# A nanobody against a helical face of a Bacteroidota nucleotidyltransferase

The surface this nanobody covers is mostly helical and rich in aromatic side chains, with alanines and an asparagine set among them. It belongs to a putative nucleotidyltransferase from Bacteroidota, and the sequence used here may be a single domain of that protein.

Target sequence: MEIINIHTKTLERLCQKYSVKRMYVFGSVTTPLFTQESDLDFLIDFDDKLDFATYANNFFLLQEELSNLFHRKIDLITEKSLRNPYLIESINASKKMIYGSE

Starting nanobody: QVQLQESGGGLVQAGGSLRLSCAASGRTSRLVGYGWFRQAPGKEREFVAAIVVKIDLTKYVDSVKGRFTISRDNSKNTVYLEMNSLKPEDTAVYYCGAMRRFSEEYEDDGEYDYWGQGTQVTVSS

Predicted starting complex, target first:
Amino acid sequence: MEIINIHTKTLERLCQKYSVKRMYVFGSVTTPLFTQESDLDFLIDFDDKLDFATYANNFFLLQEELSNLFHRKIDLITEKSLRNPYLIESINASKKMIYGSE
Amino acid sequence: QVQLQESGGGLVQAGGSLRLSCAASGRTSRLVGYGWFRQAPGKEREFVAAIVVKIDLTKYVDSVKGRFTISRDNSKNTVYLEMNSLKPEDTAVYYCGAMRRFSEEYEDDGEYDYWGQGTQVTVSS
């Protein structure tokens, strides 16, 4: 979690820039198993009112900016794309909110 | 290095249904989206539907909303266009396109990197 905490202001700016309503981290970054070779796993929900082009653009631009910020592979998932109940359960067990409310 | 193959076209009565398939093979892991386009005789190719595969986001041209559904089977690298309540004006050759980078100009066929050969859909009155 240290790597997330040192970038809090930048992450807030990115969330505002790309209309992210909520952002979580999950997986190894929330555990002692996290290493410099570990991927960073993010779960997001965008503002409900984004049109198709803006939603898609914001997703890919945010993914690129997170990769540039953290210099590692980013796995970015939207809440609306989750279908697999086992994956949902796993994510919910480890996720920590880093931007937004609820 | 990507090949797209459409299938599922045919002749159907007005009000009927068809499901088109677009099978992708080759280096498909870098594809971010697919589009369905159609071309009637003497007309320009026009946008029908798009899907951004990683986020399951879809868009339709107004004339097919509520009648057509674009979807994807992740395990098969296949995109579908389910067409219901077909009308004679839906008669066209349907093409599947794929893009490596998302473009806001997703309705412009010039923004797609790979194309299939097309499949004929004919709707009789």

Residues are numbered sequentially along each chain, not by an antibody scheme. All structures and effects on binding described here come from computer prediction, not from experiment.

At the start, the binder's CDR1 touches target F60 through V32. In CDR2, V52, K54, I55, L57 and K59 spread over target F52, Y55, A56, F59 and F60. CDR3 brings F102, E104 and Y106 against a patch made of target F52, A53, A56, N57 and F60. Each variant is built on and compared with the template, meaning the best design up to that point.

## CDR3 and CDR2 along the helix

E104->M, in CDR3, is expected to reduce affinity sharply. The binder's glutamate packs against target A53 and N57 and forms a hydrogen bond with N57. Methionine keeps the packing but gives up the bond, while binder Y106 gains a contact with target A53. The bond is the visible loss, although one comparison cannot establish it as the cause.

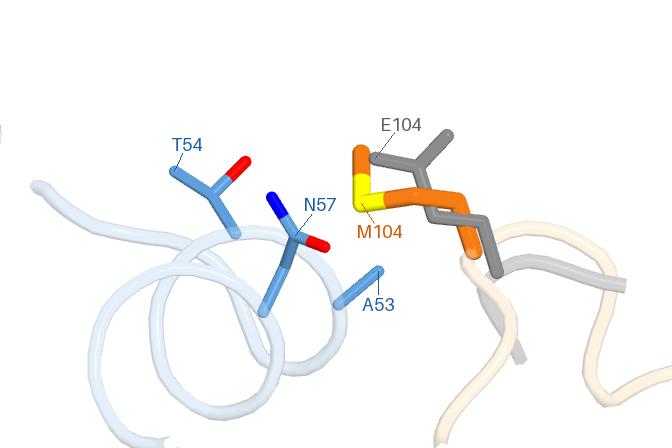
E104->M beside target A53, T54 and N57, with the old side chain in gray, the new one in orange and the target's residues in blue. The close-ups each come from a single predicted structure, whose polar contacts are dashed; the description keeps to bonds found in a majority of the models.

The double change L57->N/F102->R is predicted to be strongly deleterious. In the template, L57 of CDR2 lies on target F52, Y55 and A56, and F102 of CDR3 reaches across target F52, A53, A56, N57 and F60. The variant cannot be placed reliably on the target. Putting a polar and a charged group on this largely nonpolar surface is a plausible cause, but their effects cannot be separated.

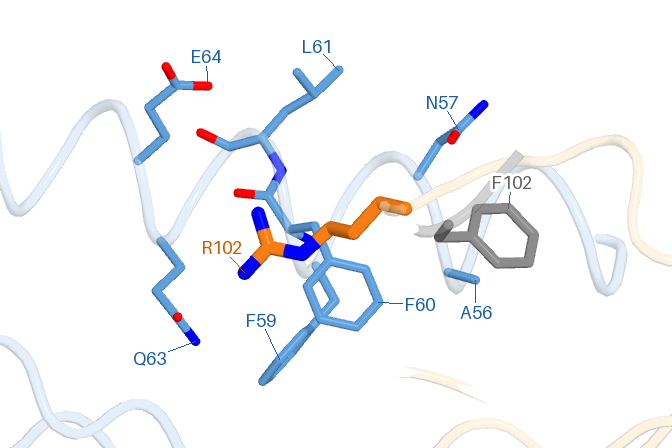
F102->R, with the variant superimposed on the template's pose, near target A56, N57, F59, F60 and Q63.

## CDR1 beside target F60 and F52

With V32->L, the modelled interface deteriorates markedly. Both side chains touch target F60 from CDR1, so the extra carbon finds no new partner, and over in CDR3, E104 stops packing against target N57. The longer side chain may disturb the way the binder sits on the helix.

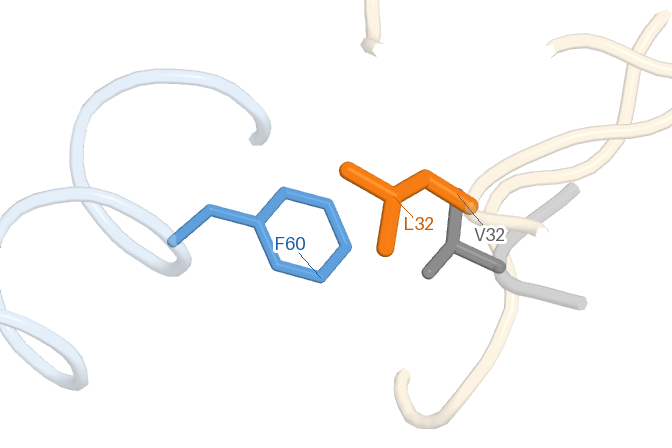
V32->L next to target F60.

G33->L/E111->K is expected to enhance affinity, and this variant becomes the template. Glycine at CDR1 position 33 has no lasting contact with the target, whereas leucine reaches the ring of target F52. Position 111, in CDR3, makes no stable contact with either charge, and binder L57 loses touch with target A56. Added nonpolar packing on F52 is the more obvious explanation, but the charge reversal arrives with it and may also contribute.

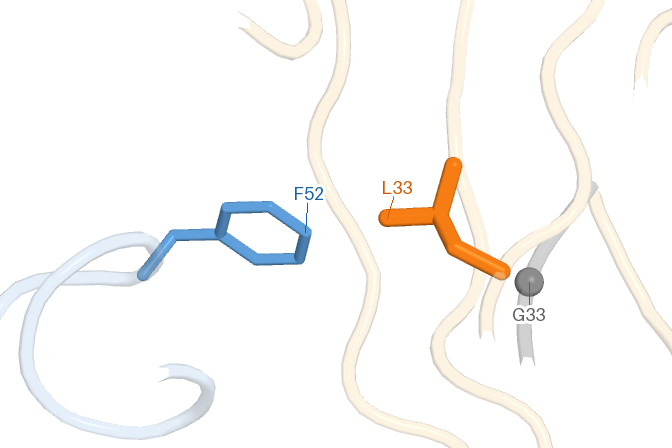
G33->L next to target F52.

## The aromatic patch and the loops around it

F102->V, in CDR3, is predicted to be highly deleterious. Valine still packs on target A53 and A56, and its backbone forms a hydrogen bond with target N57, but the phenylalanine's packing against target F52, N57 and F60 is gone. Binder I55 also trades a contact with target T78 for one with A56. A short, branched side chain seems unable to span the surface that the ring covers.

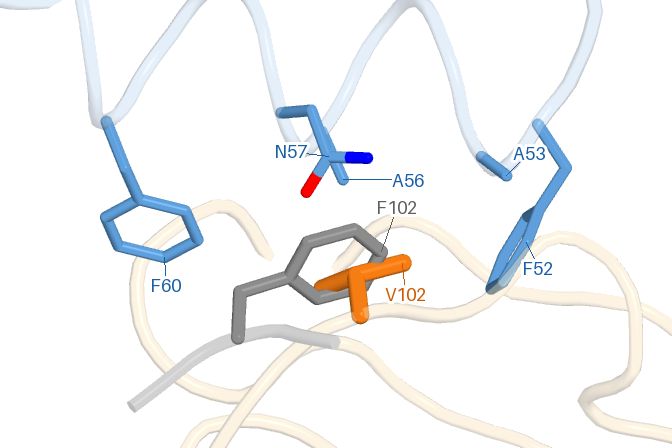
F102->V among target F52, A53, A56, N57 and F60.

L33->T/A50->V is predicted to be neutral, so the template stays as it is. Threonine in CDR1 gives up the leucine's contact with target F52, while valine in CDR2 packs against that ring, which alanine only grazes. Elsewhere in the binder, I55 and L57 gain contacts with target A56, and D56 forms a salt bridge with target R83. Losses and gains may cancel here, with F52 being covered from a different position.

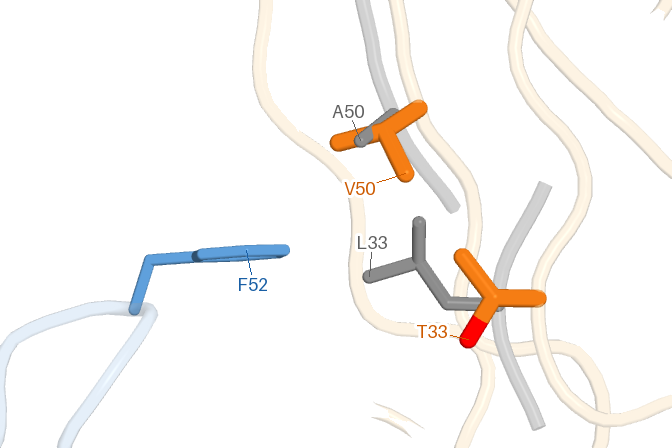
L33->T and A50->V around target F52.

I55->M, in CDR2, is expected to reduce affinity. Isoleucine packs on target Y55 and F59 and on T78, which lies in a strand. Methionine keeps the aromatic partners but misses T78, and a regained contact between binder L57 and target A56 does not compensate. A flexible, unbranched chain may fit this site less snugly.

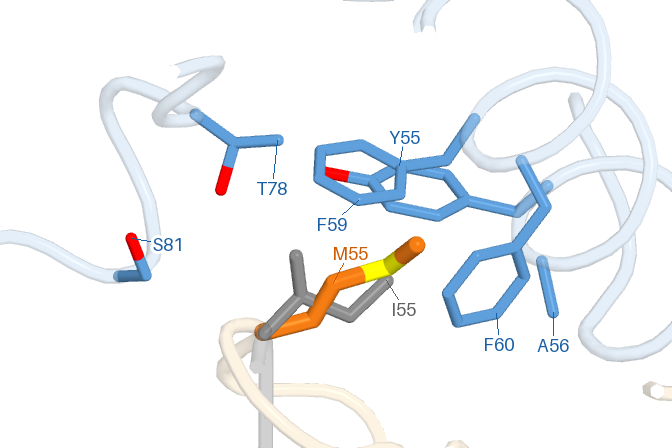
I55->M with target Y55, A56, F59, F60, T78 and S81.

For A50->W/F102->N, the predicted effect is severely deleterious. The variant has no dependable binding pose, so its contacts cannot be read. Tryptophan adds a great deal of bulk where the CDR2 alanine only just reaches target F52, and asparagine replaces the broad ring in CDR3 with a small polar group. Either change could be enough.

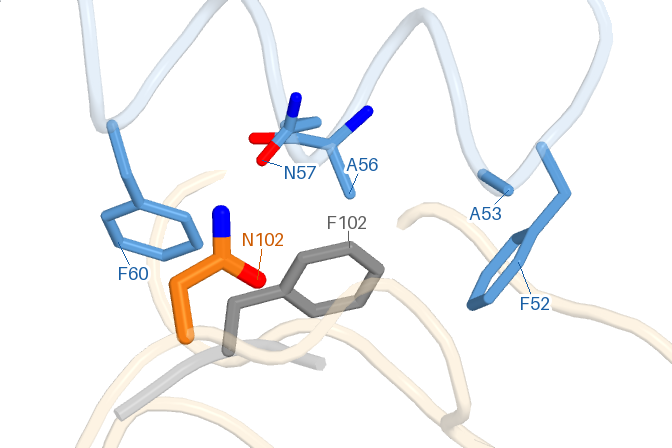
F102->N, with the variant overlaid on the template's pose, among target F52, A53, A56, N57 and F60.

Changing neighboring CDR1 residues, V32->Y/L33->I, is expected to reduce affinity greatly. The template's valine rests on target F60 and its leucine on target F52, but the variant finds no well-defined placement. Crowding by tyrosine would agree with the result for leucine at position 32. Isoleucine branches closer to the backbone than leucine does, however, and may share the blame.

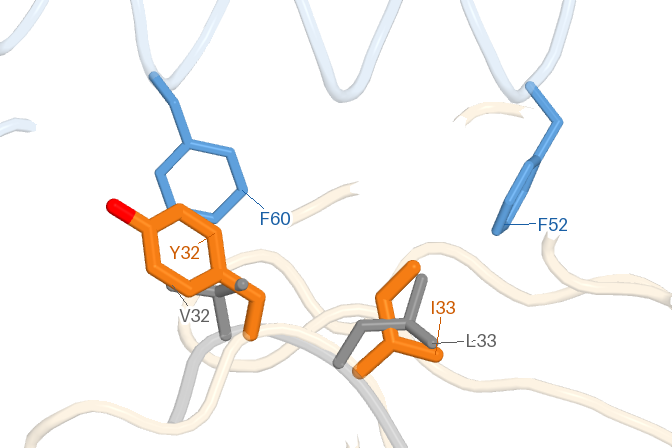
V32->Y and L33->I with target F52 and F60.

## CDR2 and CDR3 from target Y55 to A53

T58->L leaves the modelled interface essentially unchanged and is not kept. This CDR2 position only brushes target F52 with either side chain, although its binder neighbor L57 regains contact with target A56. A more hydrophobic residue apparently offers little where it scarcely reaches the target.

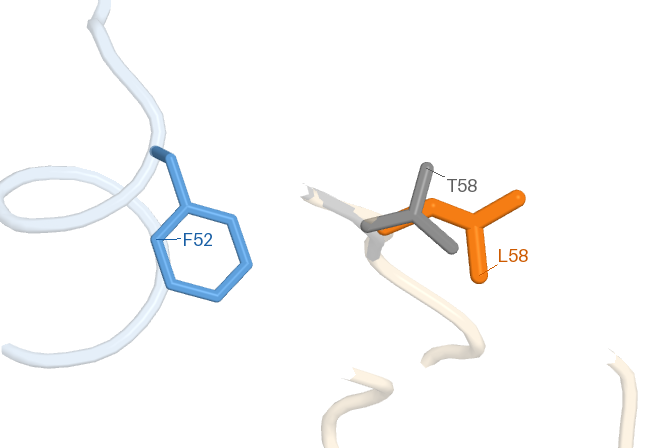
T58->L near target F52.

With I55->V/E104->K, the modelled interface deteriorates. Valine in CDR2 holds on to target Y55 and F59 but falls short of T78. Lysine in CDR3 packs on target A53 and N57 without the glutamate's hydrogen bond, and binder L33 comes away from target F52. The position 55 contacts resemble those of methionine, but the decline cannot be assigned to either change alone.

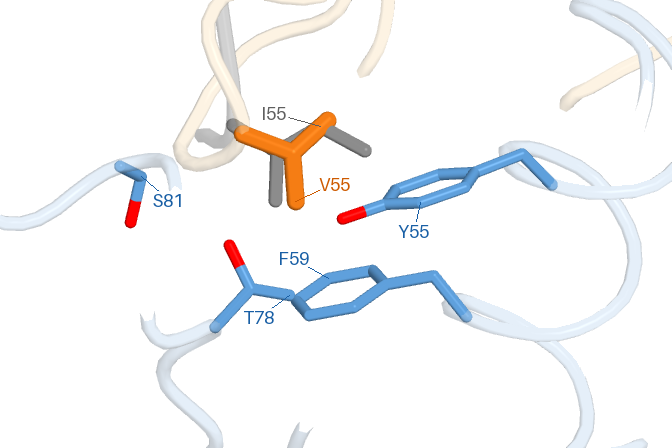
I55->V with target Y55, F59, T78 and S81.

F102->Y adds only a hydroxyl to the CDR3 ring and is predicted to be strongly deleterious. Tyrosine keeps target A56, N57 and F60 but loses F52 and A53. Binder L33 also leaves target F52, and E104 leaves target A53. New contacts appear in CDR2, where the K54 backbone hydrogen-bonds to target S81 and L57 touches target A56. This pattern suggests that the binder shifts to make room for the hydroxyl, loosening its fit at the F52 end of the patch.

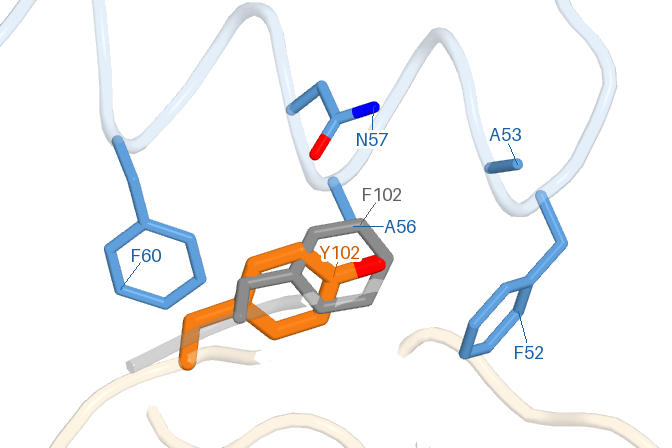
F102->Y among target F52, A53, A56, N57 and F60.

L57->H, in CDR2, is expected to bring a large drop in affinity. Histidine touches target F52 and Y55 just as leucine does, so the contacts do not explain the result. A flat, polar ring may suit the space beside these aromatic residues less well than an aliphatic chain.

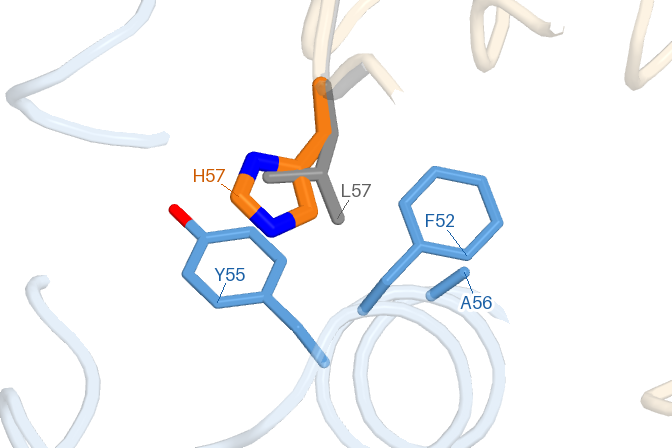
L57->H with target F52, Y55 and A56.

When Y106->W enlarges this CDR3 ring, the modelled interface deteriorates substantially. Tryptophan keeps the tyrosine's contact with target F52 and adds A53, but binder L33 no longer reaches F52. The larger ring may upset the packing of other side chains around that phenylalanine.

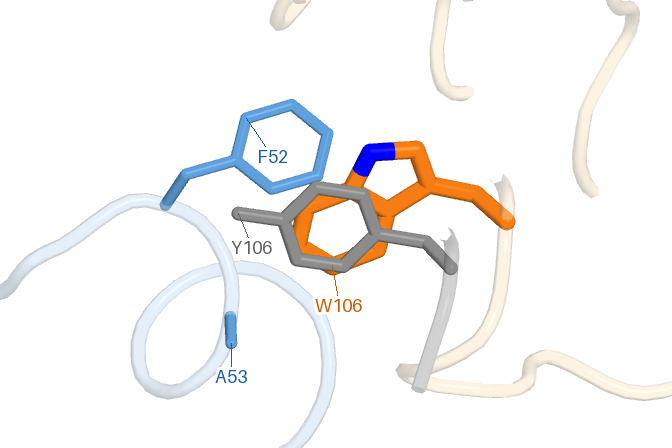
Y106->W beside target F52 and A53.

E104->M, now made on the template carrying L33 and K111, is predicted to be beneficial and is carried forward. As before, the CDR3 methionine packs on target A53 and N57 without the hydrogen bond, and binder Y106 gains target A53. This time binder I55 also loses target T78, so neither that contact nor the hydrogen bond looks indispensable.

The local contacts match those of the earlier methionine variant and do not explain the reversal. The backgrounds differ only at binder positions 33 and 111, so one possibility is that L33 steadies the binder enough for a nonpolar residue at 104 to pay off.

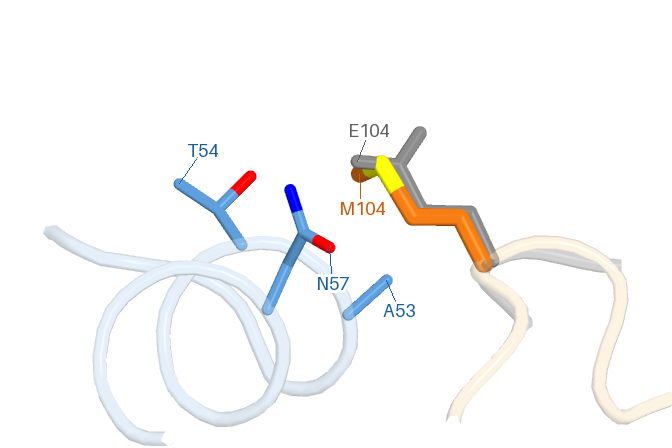
E104->M beside target A53, T54 and N57.

L57->F is expected to reduce affinity considerably. The CDR2 phenylalanine has the same partners as leucine, target F52 and Y55, and no other contact changes to account for the loss. Since histidine and phenylalanine both fare badly despite their different polarity, the rigid ring shape is a likelier problem than polarity alone.

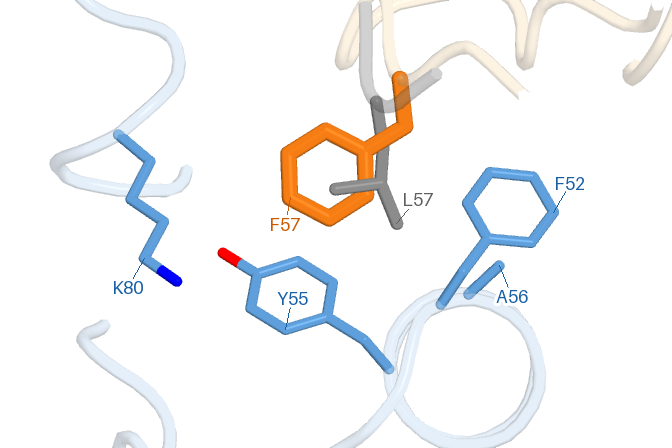
L57->F with target F52, Y55, A56 and K80.

## Loop positions at the margin of the interface

R100->K, in CDR3, is predicted to be neutral and is not adopted. Neither side chain makes a persistent contact with the target, and the positive charge is retained, which fits the lack of effect.

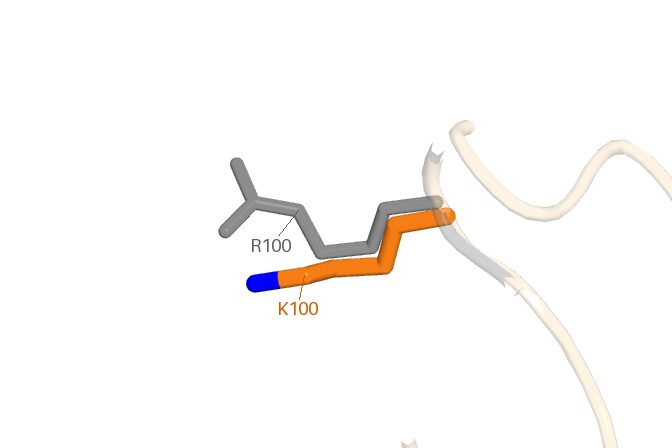
R100->K, with no target residue close enough to be drawn.

With V53->P, the modelled interface improves, and the variant becomes the template. The CDR2 valine only skims target F60, and proline has no stable contact of its own. The gains come from its binder neighbors: K54 packs on target F59, D56 forms a salt bridge with target R83, and L57 reaches target A56 again. Proline restricts the backbone, so it may hold the loop in a shape that presents these side chains well.

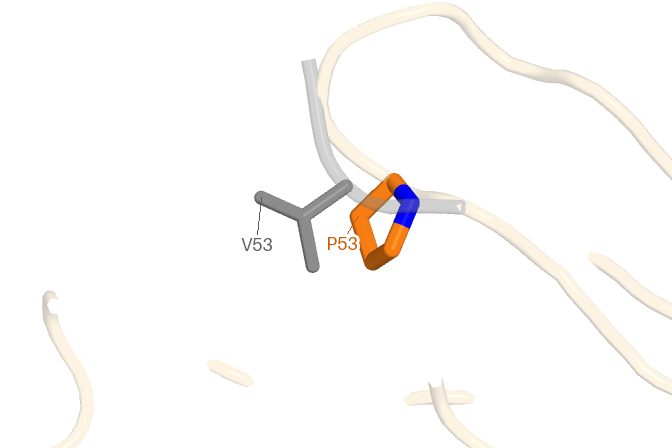
V53->P, with no target residue near enough to be shown.

## The contacts around target A56

L57->I/F102->A is predicted to be deleterious by a wide margin. Isoleucine in CDR2 keeps the leucine's contacts with target F52, Y55 and A56. In CDR3, the phenylalanine of this template covers target A53, A56, N57 and F60, whereas alanine hardly reaches A56, and binder M104 loses target N57. Removal of the ring is the likelier cause, though isoleucine is not tested alone and may carry a cost too.

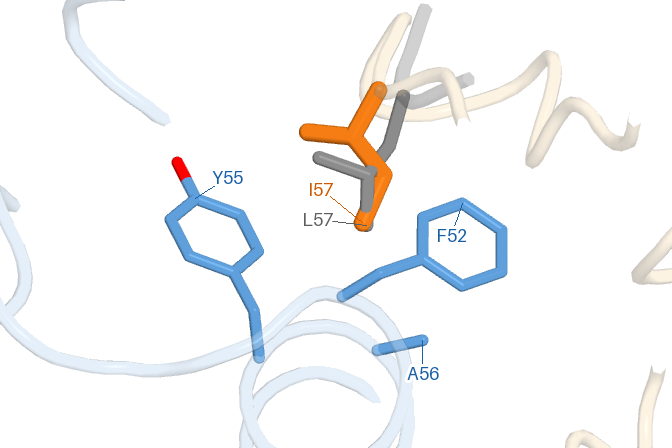
L57->I with target F52, Y55 and A56.

## The resulting interface

The best design carries G33->L/V53->P/E104->M/E111->K. It is expected to have much higher affinity than the starting nanobody, and its interface is predicted with confidence.

Final nanobody: QVQLQESGGGLVQAGGSLRLSCAASGRTSRLVLYGWFRQAPGKEREFVAAIVPKIDLTKYVDSVKGRFTISRDNSKNTVYLEMNSLKPEDTAVYYCGAMRRFSMEYEDDGKYDYWGQGTQVTVSS

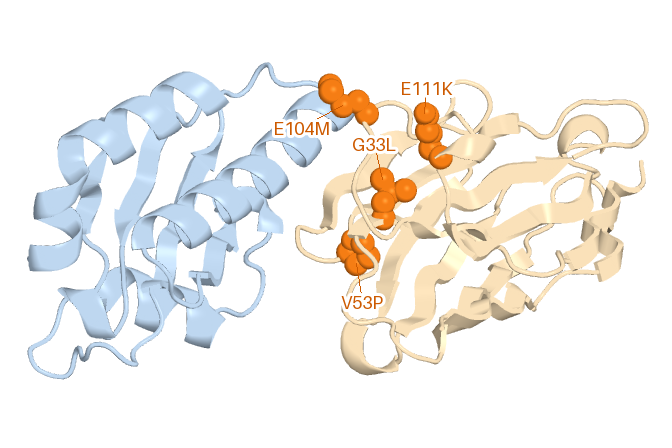
The whole final complex, with the target in pale blue, the binder in pale orange and the side chains that differ from the start as orange spheres.

## What the target wants from a binder

The predictions favor closely fitted nonpolar side chains over the target's helix. Target F52 is the hub, surrounded by binder L33, A50, V52, L57, K59 and Y106. Leucine at binder position 33 adds to this cluster, although its predicted benefit is seen only together with K111, and threonine is tolerated there when paired with valine at 50.

Across target A53, A56, N57 and F60, the models favor phenylalanine at binder position 102. Every variant that replaces it fares much worse, including the single changes to valine and tyrosine. Methionine at binder position 104 suits target A53 and N57, but it is favored only in the background containing L33 and K111, so it needs rechecking in any other.

On the CDR2 side, the predictions prefer isoleucine at 55 against target Y55, F59 and T78, and leucine at 57 against target F52, Y55 and A56. Proline at binder position 53 appears to support this loop, including the salt bridge from binder D56 to target R83. Binder positions 58 and 100 accept the changes tried without a predicted gain.

The main things to avoid are extra bulk and altered shape at established contacts: a side chain larger than valine at binder position 32, a ring at 57, a hydroxyl on the ring at 102, or tryptophan at 106. On this surface, a replacement can touch the same target residues as the original and still be predicted to bind far more weakly.